A binder for this site on the DUF4355 domain-containing protein from Lactobacillaceae has to fit a mostly helical surface where aromatic and aliphatic side chains lie among threonines and charged residues. The chemical problem is to cover the nonpolar groups without leaving polar ones cut off from water and unpaired.

Target sequence: MKLMKTNLQYFADPDPDGKSKSDKTYTQEDVNKMMAAKAHEVEQSHESEWQKQQDELKAKYLKEGENRAQMTAEEKAKAALDDERQAFQQEQADFAKQQEAQKRKDALAATRELLSSKGLPTTFAETLTDIDPQQRQTNVDAFEKTFTGAVDQEISERSKGKRTPQGGNSGPAITTGGEITRKEFESMKPAERMDLYRSDKELYQKLKGSN

Starting sequence of the 66-residue minibinder: SNYVDPKNPTPAELALFFKLHEQAKKILAEGKDGELDFMYFMYRAAEKIFEANKDKAAAVKKEMAQ

Backbone model:
């Protein structure tokens, strides 16, 4: 897994032997380093100039023999460069975190859409999602098969049922040929409501969804 | 039956089903409206799969606890 796809350099390509920093690696982010890339490009150009100036200054002061004063100035310059390098590295880390968060949000949205298109509850999207599109598809398919299988099995167990529809003594236990009323729907057990949903989704949604 | 074979889930599927089972259990305990029918069926489906695959499910659950 690629952690960060854009690479930003603090100085001119440190390894010119062929692989440090071109648009060629990992997961397509080399050229996508747009957010910090401008600072990176400018810093590469300035690093070469800085090195020349630092070398010239160092040689000049050592030659003239005021080493203690110049070493203090040199230490301050190095500390400033180290601070700048650390700040840049922190910015890269923050950007990588933001990219990962965005990838997670995108994956979650795609998972919700998959669930919604299949008529499944989107509540489970965080559990089913994955950065890899194939993996989230596999998870949703496994969930769908499990859910539909459980509903079918529950319907089958209830159809082998306990009683005939005509066994009730306080009137018909089941409406034959008639419309299901709102009262009958609200008194249905969960499995019975799921049976209705599978057999007549429009009626189910009419009885439930108005509220 | 002719859908998911409860005797043949992969370990990855069982791990997923444990997570879904816990989530459904929490939602049912909260008693929130809306999707309770689906939560009930998911909760029941996972339990049936775990019962049909006791040894494999126990192994997966132990691994997930690490």
């Amino acid at each position: 897994m690629k952690l960060m796809k854009t690479n930003l350099q603090y100085f001119a390509d440190p390894d010119p032997d062929g692989k440090s920093k071109s648009d060629k690696t990992y997961t397509q982010e080399d050229v996508n380093k747009m957010m910090a890339a401008k600072a990176h490009e400018v810093e590469q150009s300035h690093e070469s100039e800085w090195q020349k100036q630092q070398d010239e200054l160092k040689a000049k002061y050592l030659k003239e023999g005021e080493n203690r004063a110049q070493m203090t100035a040199e230490e301050k310059a190095k500390a400033a460069l180290d601070d700048e390098r650390q700040a840049f590295q922190q910015e890269q880390a923050d950007f990588a975190k933001q990219q990962e968060a965005q990838k997670r949000k995108d994956a979650l949205a795609a998972t919700r859409e998959l669930l919604s298109s299949k008529g499944l509850p989107t509540t489970f999207a965080e559990t089913l999602t994955d950065i890899d599109p194939q993996q989230r598809q596999t998870n949703v398919d496994a969930f769908e098969k499990t859910f539909t299988g459980a509903v079918d099995q529950e319907i089958s167990e209830r159809s082998k049922g306990k009683r005939t529809p005509q066994g009730g003594n306080s009137g018909p236990a089941i409406t034959t040929g008639g419309e299901i009323t709102r009262k009958e729907f609200e008194s249905m057990k969960p499995a019975e409501r799921m049976d209705l949903y599978r057999s007549d989704k429009e009626l189910y949604q009419k009885l439930k969804g108005s509220n | 039956s002719n859908y998911v074979d409860p005797k043949n889930p992969t370990p990855a599927e069982l791990a997923l089903f444990f997570k879904l089972h816990e989530q459904a259990k929490k939602i049912l305990a909260e008693g929130k409206d809306g999707e309770l029918d689906f939560m009930y069926f998911m909760y029941r489906a996972a339990e049936k799969i775990f019962e049909a695959n006791k040894d494999k499910a126990a192994a997966v659950k132990k691994e997930m606890a690490q």

All structures and binding changes here are computed, reflecting how a structure prediction model rates each variant's interface, and none is measured. Every swap is made in the binder, and each trial is compared with the current lead, initially the starting design.

Trial 1 makes two swaps in helix 2, M42F and A46L. M42 rests against target F124 and F143, while A46 has no lasting contact. The pair is predicted to boost binding greatly and becomes the current lead. In a shifted pose, F42 keeps both partners and adds target T146 and F147, whereas L46 only grazes T146. The ring plausibly fills this aromatic patch better than methionine, although neither swap is tested alone.

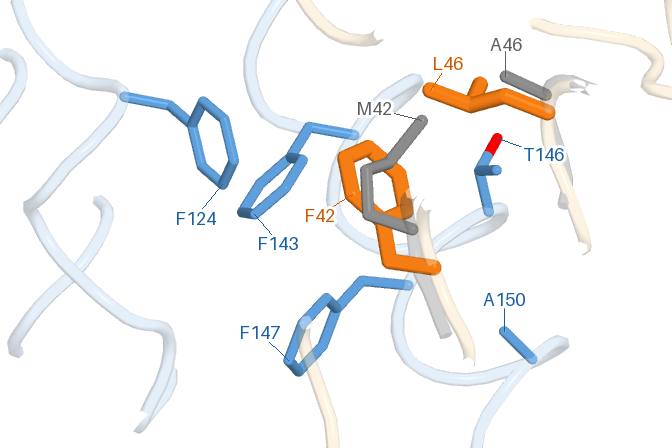
M42F and A46L near target F124, F143, T146 and F147, with old side chains gray, new ones orange and target residues blue. These views use one predicted model apiece and draw its polar contacts as dashes; the description keeps to bonds found in a majority of the models.

Trial 2 introduces D37F in helix 2, where the lead's aspartate makes no consistent contact. The predicted effect is neutral, and the swap is not kept. F37 meets target M194, D195 and R198, but the binder moves and its E35 loses a hydrogen bond to target T123. Extra contact here evidently need not improve the whole interface.

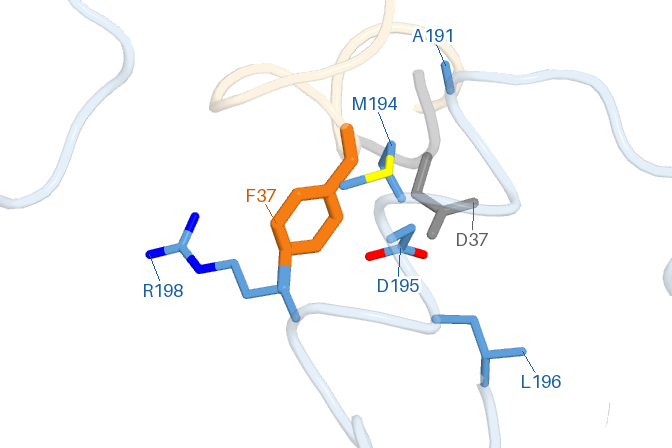
D37F with target M194, D195 and R198.

Trial 3 tests L20F, at a helix 1 leucine lying against target F124, T127 and L128. The variant is predicted to bind more weakly and is dropped. F20 reaches target F143 but leaves T127. As the pose shifts, binder L16 parts from target L128, and binder Q23 and E35 lose their respective hydrogen bonds to target T127 and T123. The ring is probably too bulky to fit without displacing its neighbours.

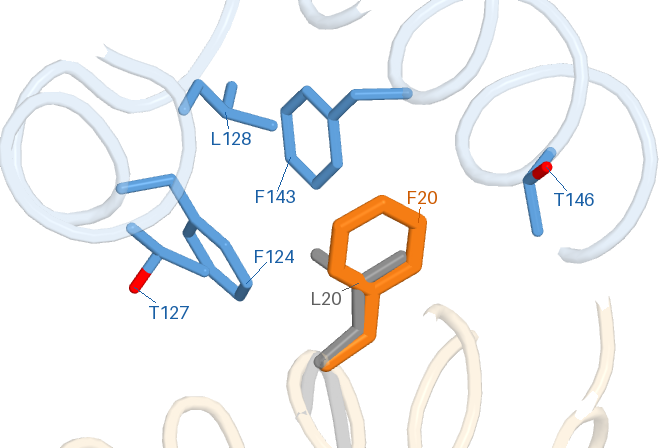
L20F among target F124, T127, L128 and F143.

Trial 4 combines V4Y in the N-terminal loop with E30Q in helix 1, where neither old residue steadily touches the target. The pair is predicted to be harmless but no help, so the lead stands. Y4 lies on target T146 and G149, Q30 stays clear, and the bond from binder E35 to target T123 disappears. The tyrosine's contact may be too superficial to matter.

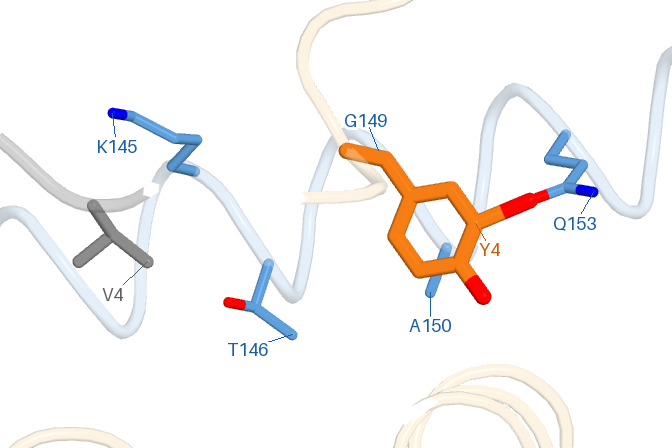
V4Y beside target K145, T146 and G149.

Trial 5 makes Q23M in helix 1. The glutamine touches target F124 and hydrogen-bonds to T127 and the backbone of T123. Predicted binding is essentially unchanged, and Q23 stays. Methionine retains only the contact with target F124, which suggests that the hydrogen bonds give little net benefit, perhaps because water can replace them.

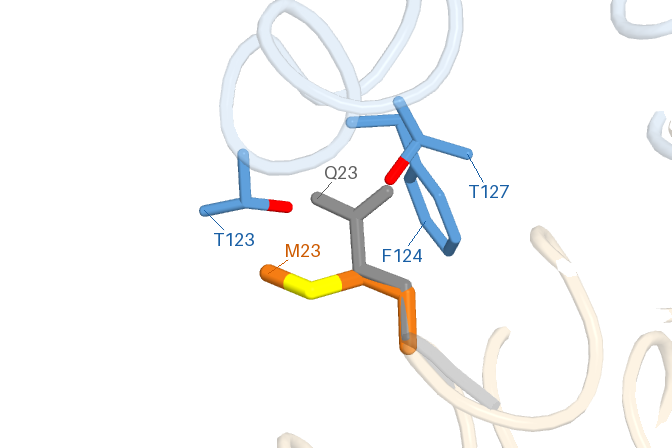
Q23M with target T123, F124 and T127.

Trial 6 pairs Q23D, at that same glutamine, with A24F, at an alanine facing target F124. Together they are expected to hurt badly, and both are discarded. D23 keeps the bond to target T127 but not to the T123 backbone, and both new residues touch F124. Those modest contact changes do not explain so large a loss. Crowding by F24 or a carboxylate beside a nonpolar patch could each be responsible.

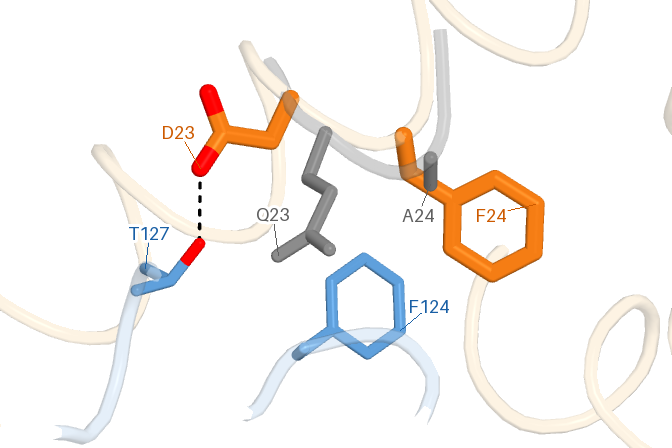
Q23D and A24F next to target F124 and T127.

Trial 7 joins V4F to M39I. The loop valine has no stable partner, while M39 in helix 2 contacts target F124. The combination is predicted to be helpful, and both swaps enter the current lead. F4 settles against target A142 and K145, while I39 only brushes F124. Either the added loop packing or the more compact isoleucine could account for the gain.

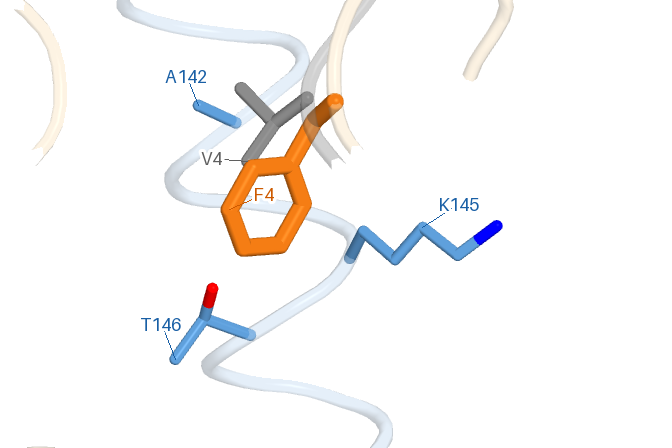
V4F near target A142, K145 and T146.

Trial 8 makes A15K in helix 1 and E35D in the loop between the first two helices. A15 is out of contact, and E35 now just skims target P121. Little change in binding is predicted, and neither swap is retained. Neither new residue holds a contact, as might be expected of positions at or beyond the interface's edge.

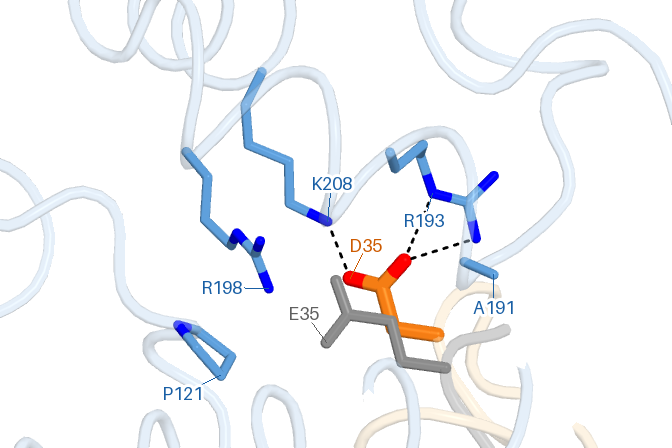
E35D with target P121, R193, R198 and K208.

Trial 9 applies F41A to a helix 2 ring that leans on target E154. The predicted effect is positive, and this variant becomes the current lead. A41 touches target A150 as well as E154, and binder I39 gains target F147, although binder F38 leaves F147 and Q23 loses its bond to target T127. A methyl group probably lets the helices sit more snugly than does a large ring pressed against a glutamate.

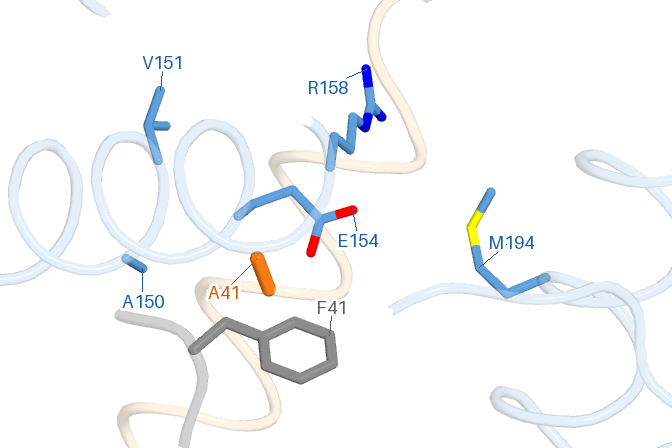
F41A opposite target A150, V151 and E154.

Trial 10 couples F4S with L20V. In the lead, F4 contacts target K145, and L20 contacts target F124, T127, L128 and F143. The pair is expected neither to help nor to hurt and is set aside. The pose shifts, S4 scarcely reaches K145, and V20 keeps all its partners except F143. A smaller aliphatic residue seems acceptable at position 20, and the loop's ring appears dispensable.

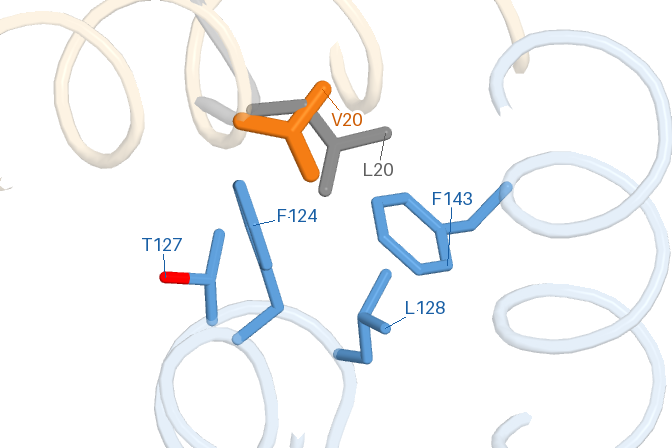
L20V among target F124, T127, L128 and F143.

Trial 11 brings together L16E and F42Y. L16 in helix 1 covers target L128 and N139, while F42 sits among target F124, F143, T146 and F147. The swaps are predicted to diminish binding sharply and are rejected. In an altered pose, E16 has only marginal contact with target T127 and L128, whereas Y42 keeps the ring's partners. Both swaps put polar groups into nonpolar surroundings, where shedding water is likely costly, but their effects cannot be separated.

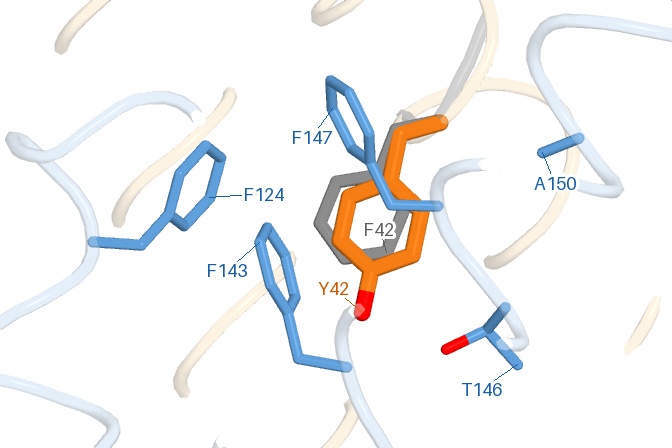
F42Y with target F124, F143, T146 and F147.

Trial 12 tries A41H, where the alanine meets target A150 and E154. The swap is predicted to be harmful, so alanine remains. H41 keeps both contacts and even hydrogen-bonds to target E154 and E157, yet the binder shifts and its I39 comes away from target F147. Like phenylalanine here, histidine may prop the helices apart, at a cost that the polar bonds do not repay.

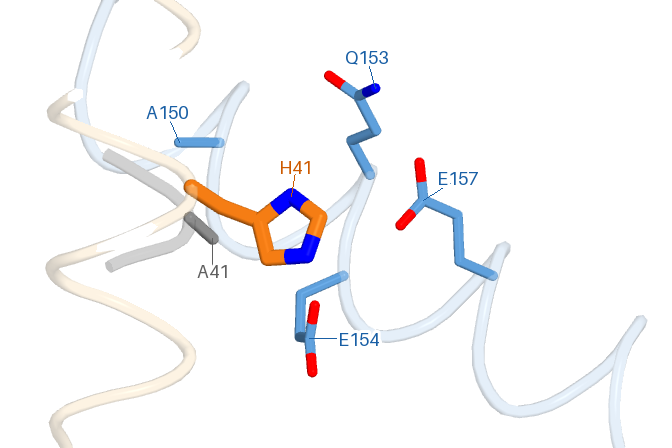
A41H facing target A150, E154 and E157.

Trial 13 makes A45L one turn further along helix 2, where alanine lightly touches target A150. The variant is predicted to bind about as tightly as the lead and does not replace it. L45 lies against target T146 and A150 as the pose adjusts. There seems to be room for leucine, but little to gain from it.

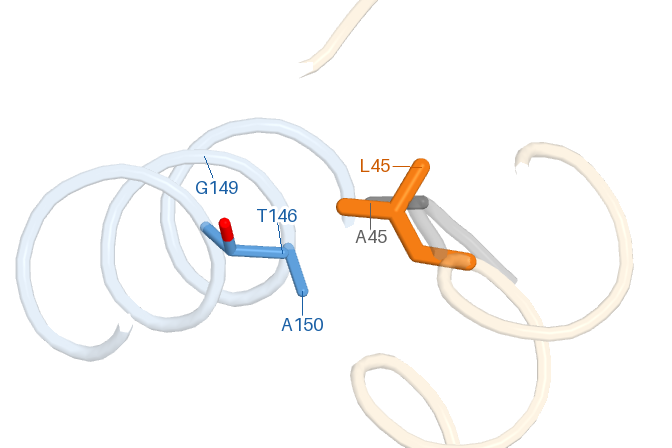
A45L beside target T146, G149 and A150.

Trial 14 combines A29E with F38L. A29 in helix 1 has no regular contact, whereas F38 in helix 2 spans target V151, E154 and I155. No appreciable effect is predicted, and the lead is unchanged. E29 remains unengaged, and L38 holds only target V151, while binder I39 loses target F147. A smaller hydrophobic side chain apparently suffices at position 38.

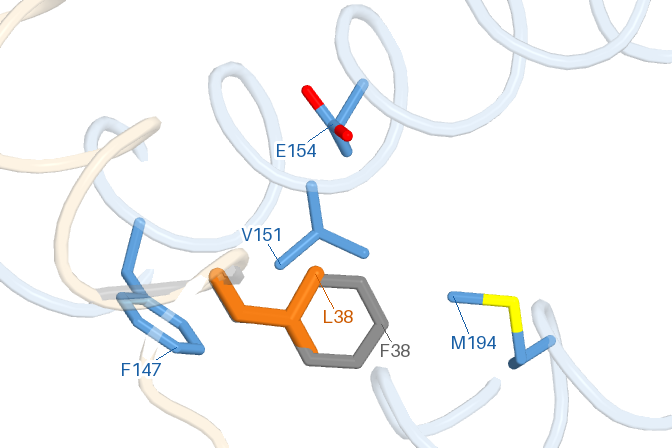
F38L near target F147, V151 and E154.

Trial 15 tests F4L, replacing the loop ring that rests on target K145. The swap is predicted to be harmless, without any advantage, and F4 is kept. Leucine contacts target A142 instead, supporting the inference that this position does not require an aromatic residue.

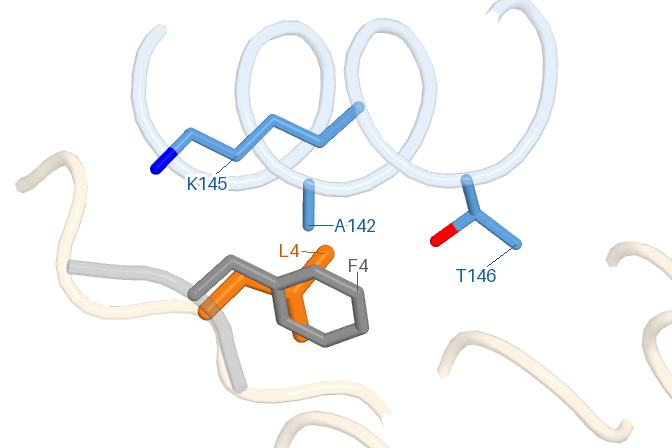
F4L with target A142, K145 and T146.

Trial 16 introduces Q23A, where glutamine still touches target F124 and bonds to the T123 backbone. The predicted effect is negligible, and the swap is not carried forward. Alanine preserves the F124 contact without the hydrogen bond. As with methionine, the amide's absence seems to cost little.

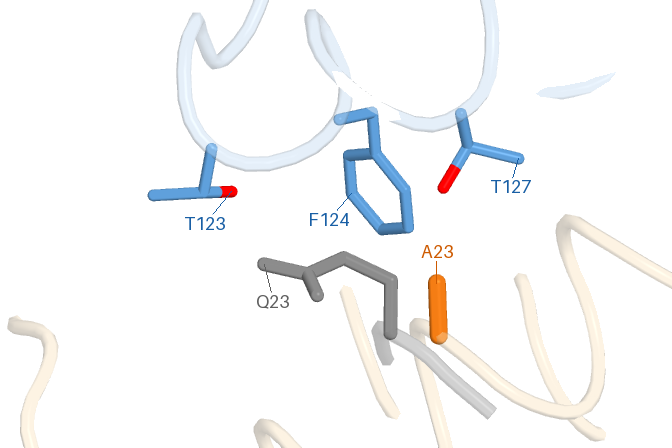
Q23A beside target T123, F124 and T127.

Trial 17 places S1E at the binder's N-terminus, where serine has no persistent target contact. Binding is expected to stay much the same, and serine remains. The glutamate finds no partner either, so its charge presumably stays in solvent.

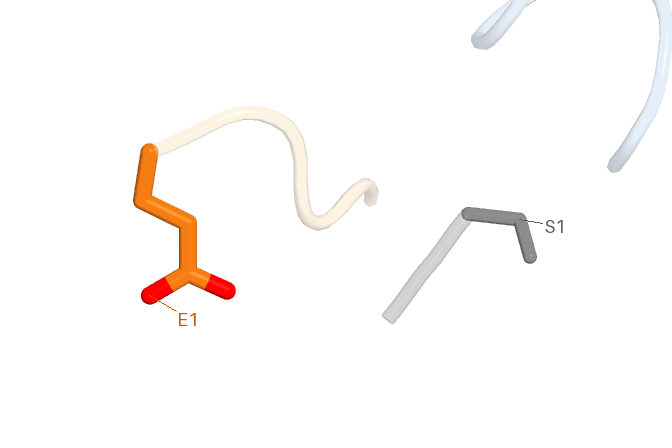
S1E, with no target residue near enough to be drawn.

Trial 18 pairs F4W with L16H. F4 lies on target K145, and L16 on target L128 and N139. This variant is predicted to bind much more weakly and is not adopted. W4 moves onto target T146, G149 and A150, while H16 hardly reaches L128. In the shifted pose, binder L20 also leaves target L128, and binder D37 loses a salt bridge it makes in the lead with target R158. Since position 4 tolerates several residues, losing L16 is the likelier cause, although the tryptophan could also pull the binder out of place.

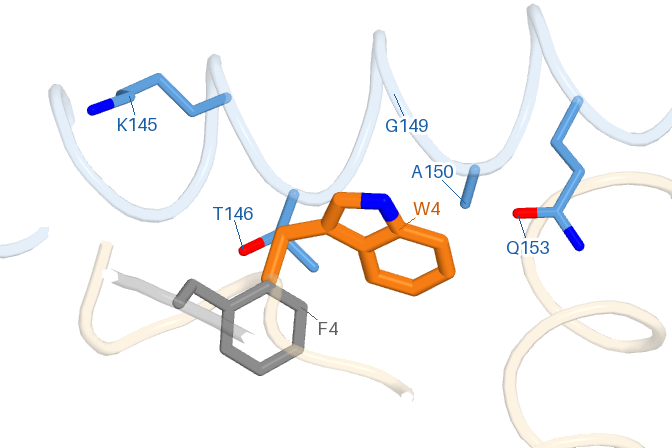
F4W near target K145, T146, G149 and A150.

The best design overall is the trial 9 variant, which carries V4F, M39I, F41A, M42F and A46L. It is predicted to bind far more tightly than the start, and its interface is modelled with confidence.

Final sequence: SNYFDPKNPTPAELALFFKLHEQAKKILAEGKDGELDFIYAFYRALEKIFEANKDKAAAVKKEMAQ

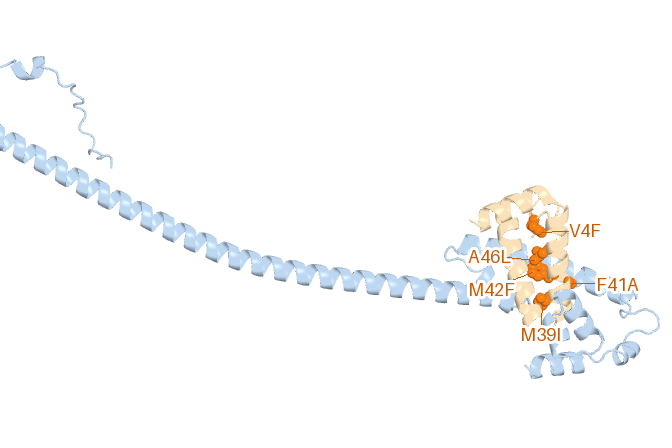
The whole final complex, with the target pale blue, the binder pale orange and side chains that differ from the start shown as orange spheres.

The predictions favor a binder that covers target F124, L128, F143 and F147 with nonpolar side chains of well-matched size. On binder helix 2, that means phenylalanine at 42 in the aromatic patch, supported by isoleucine at 39 and phenylalanine or leucine at 38. Position 41, opposite target A150 and E154, does best as a small alanine. On helix 1, they favor leucine at 16, leucine or valine at 20 and alanine at 24, though the evidence for 16, 24, 38, 39 and 42, and for valine at 20, comes only from paired swaps.

Binder positions 4 and 23 accept several side chains, and neither the hydrogen bonds of Q23 nor extra nonpolar contact at 37 or 45 brings a clear predicted benefit. The features to avoid are rings at 20 and 41 and, less certainly, bulk at 24, aspartate at 23 and polar groups at 16 or 42.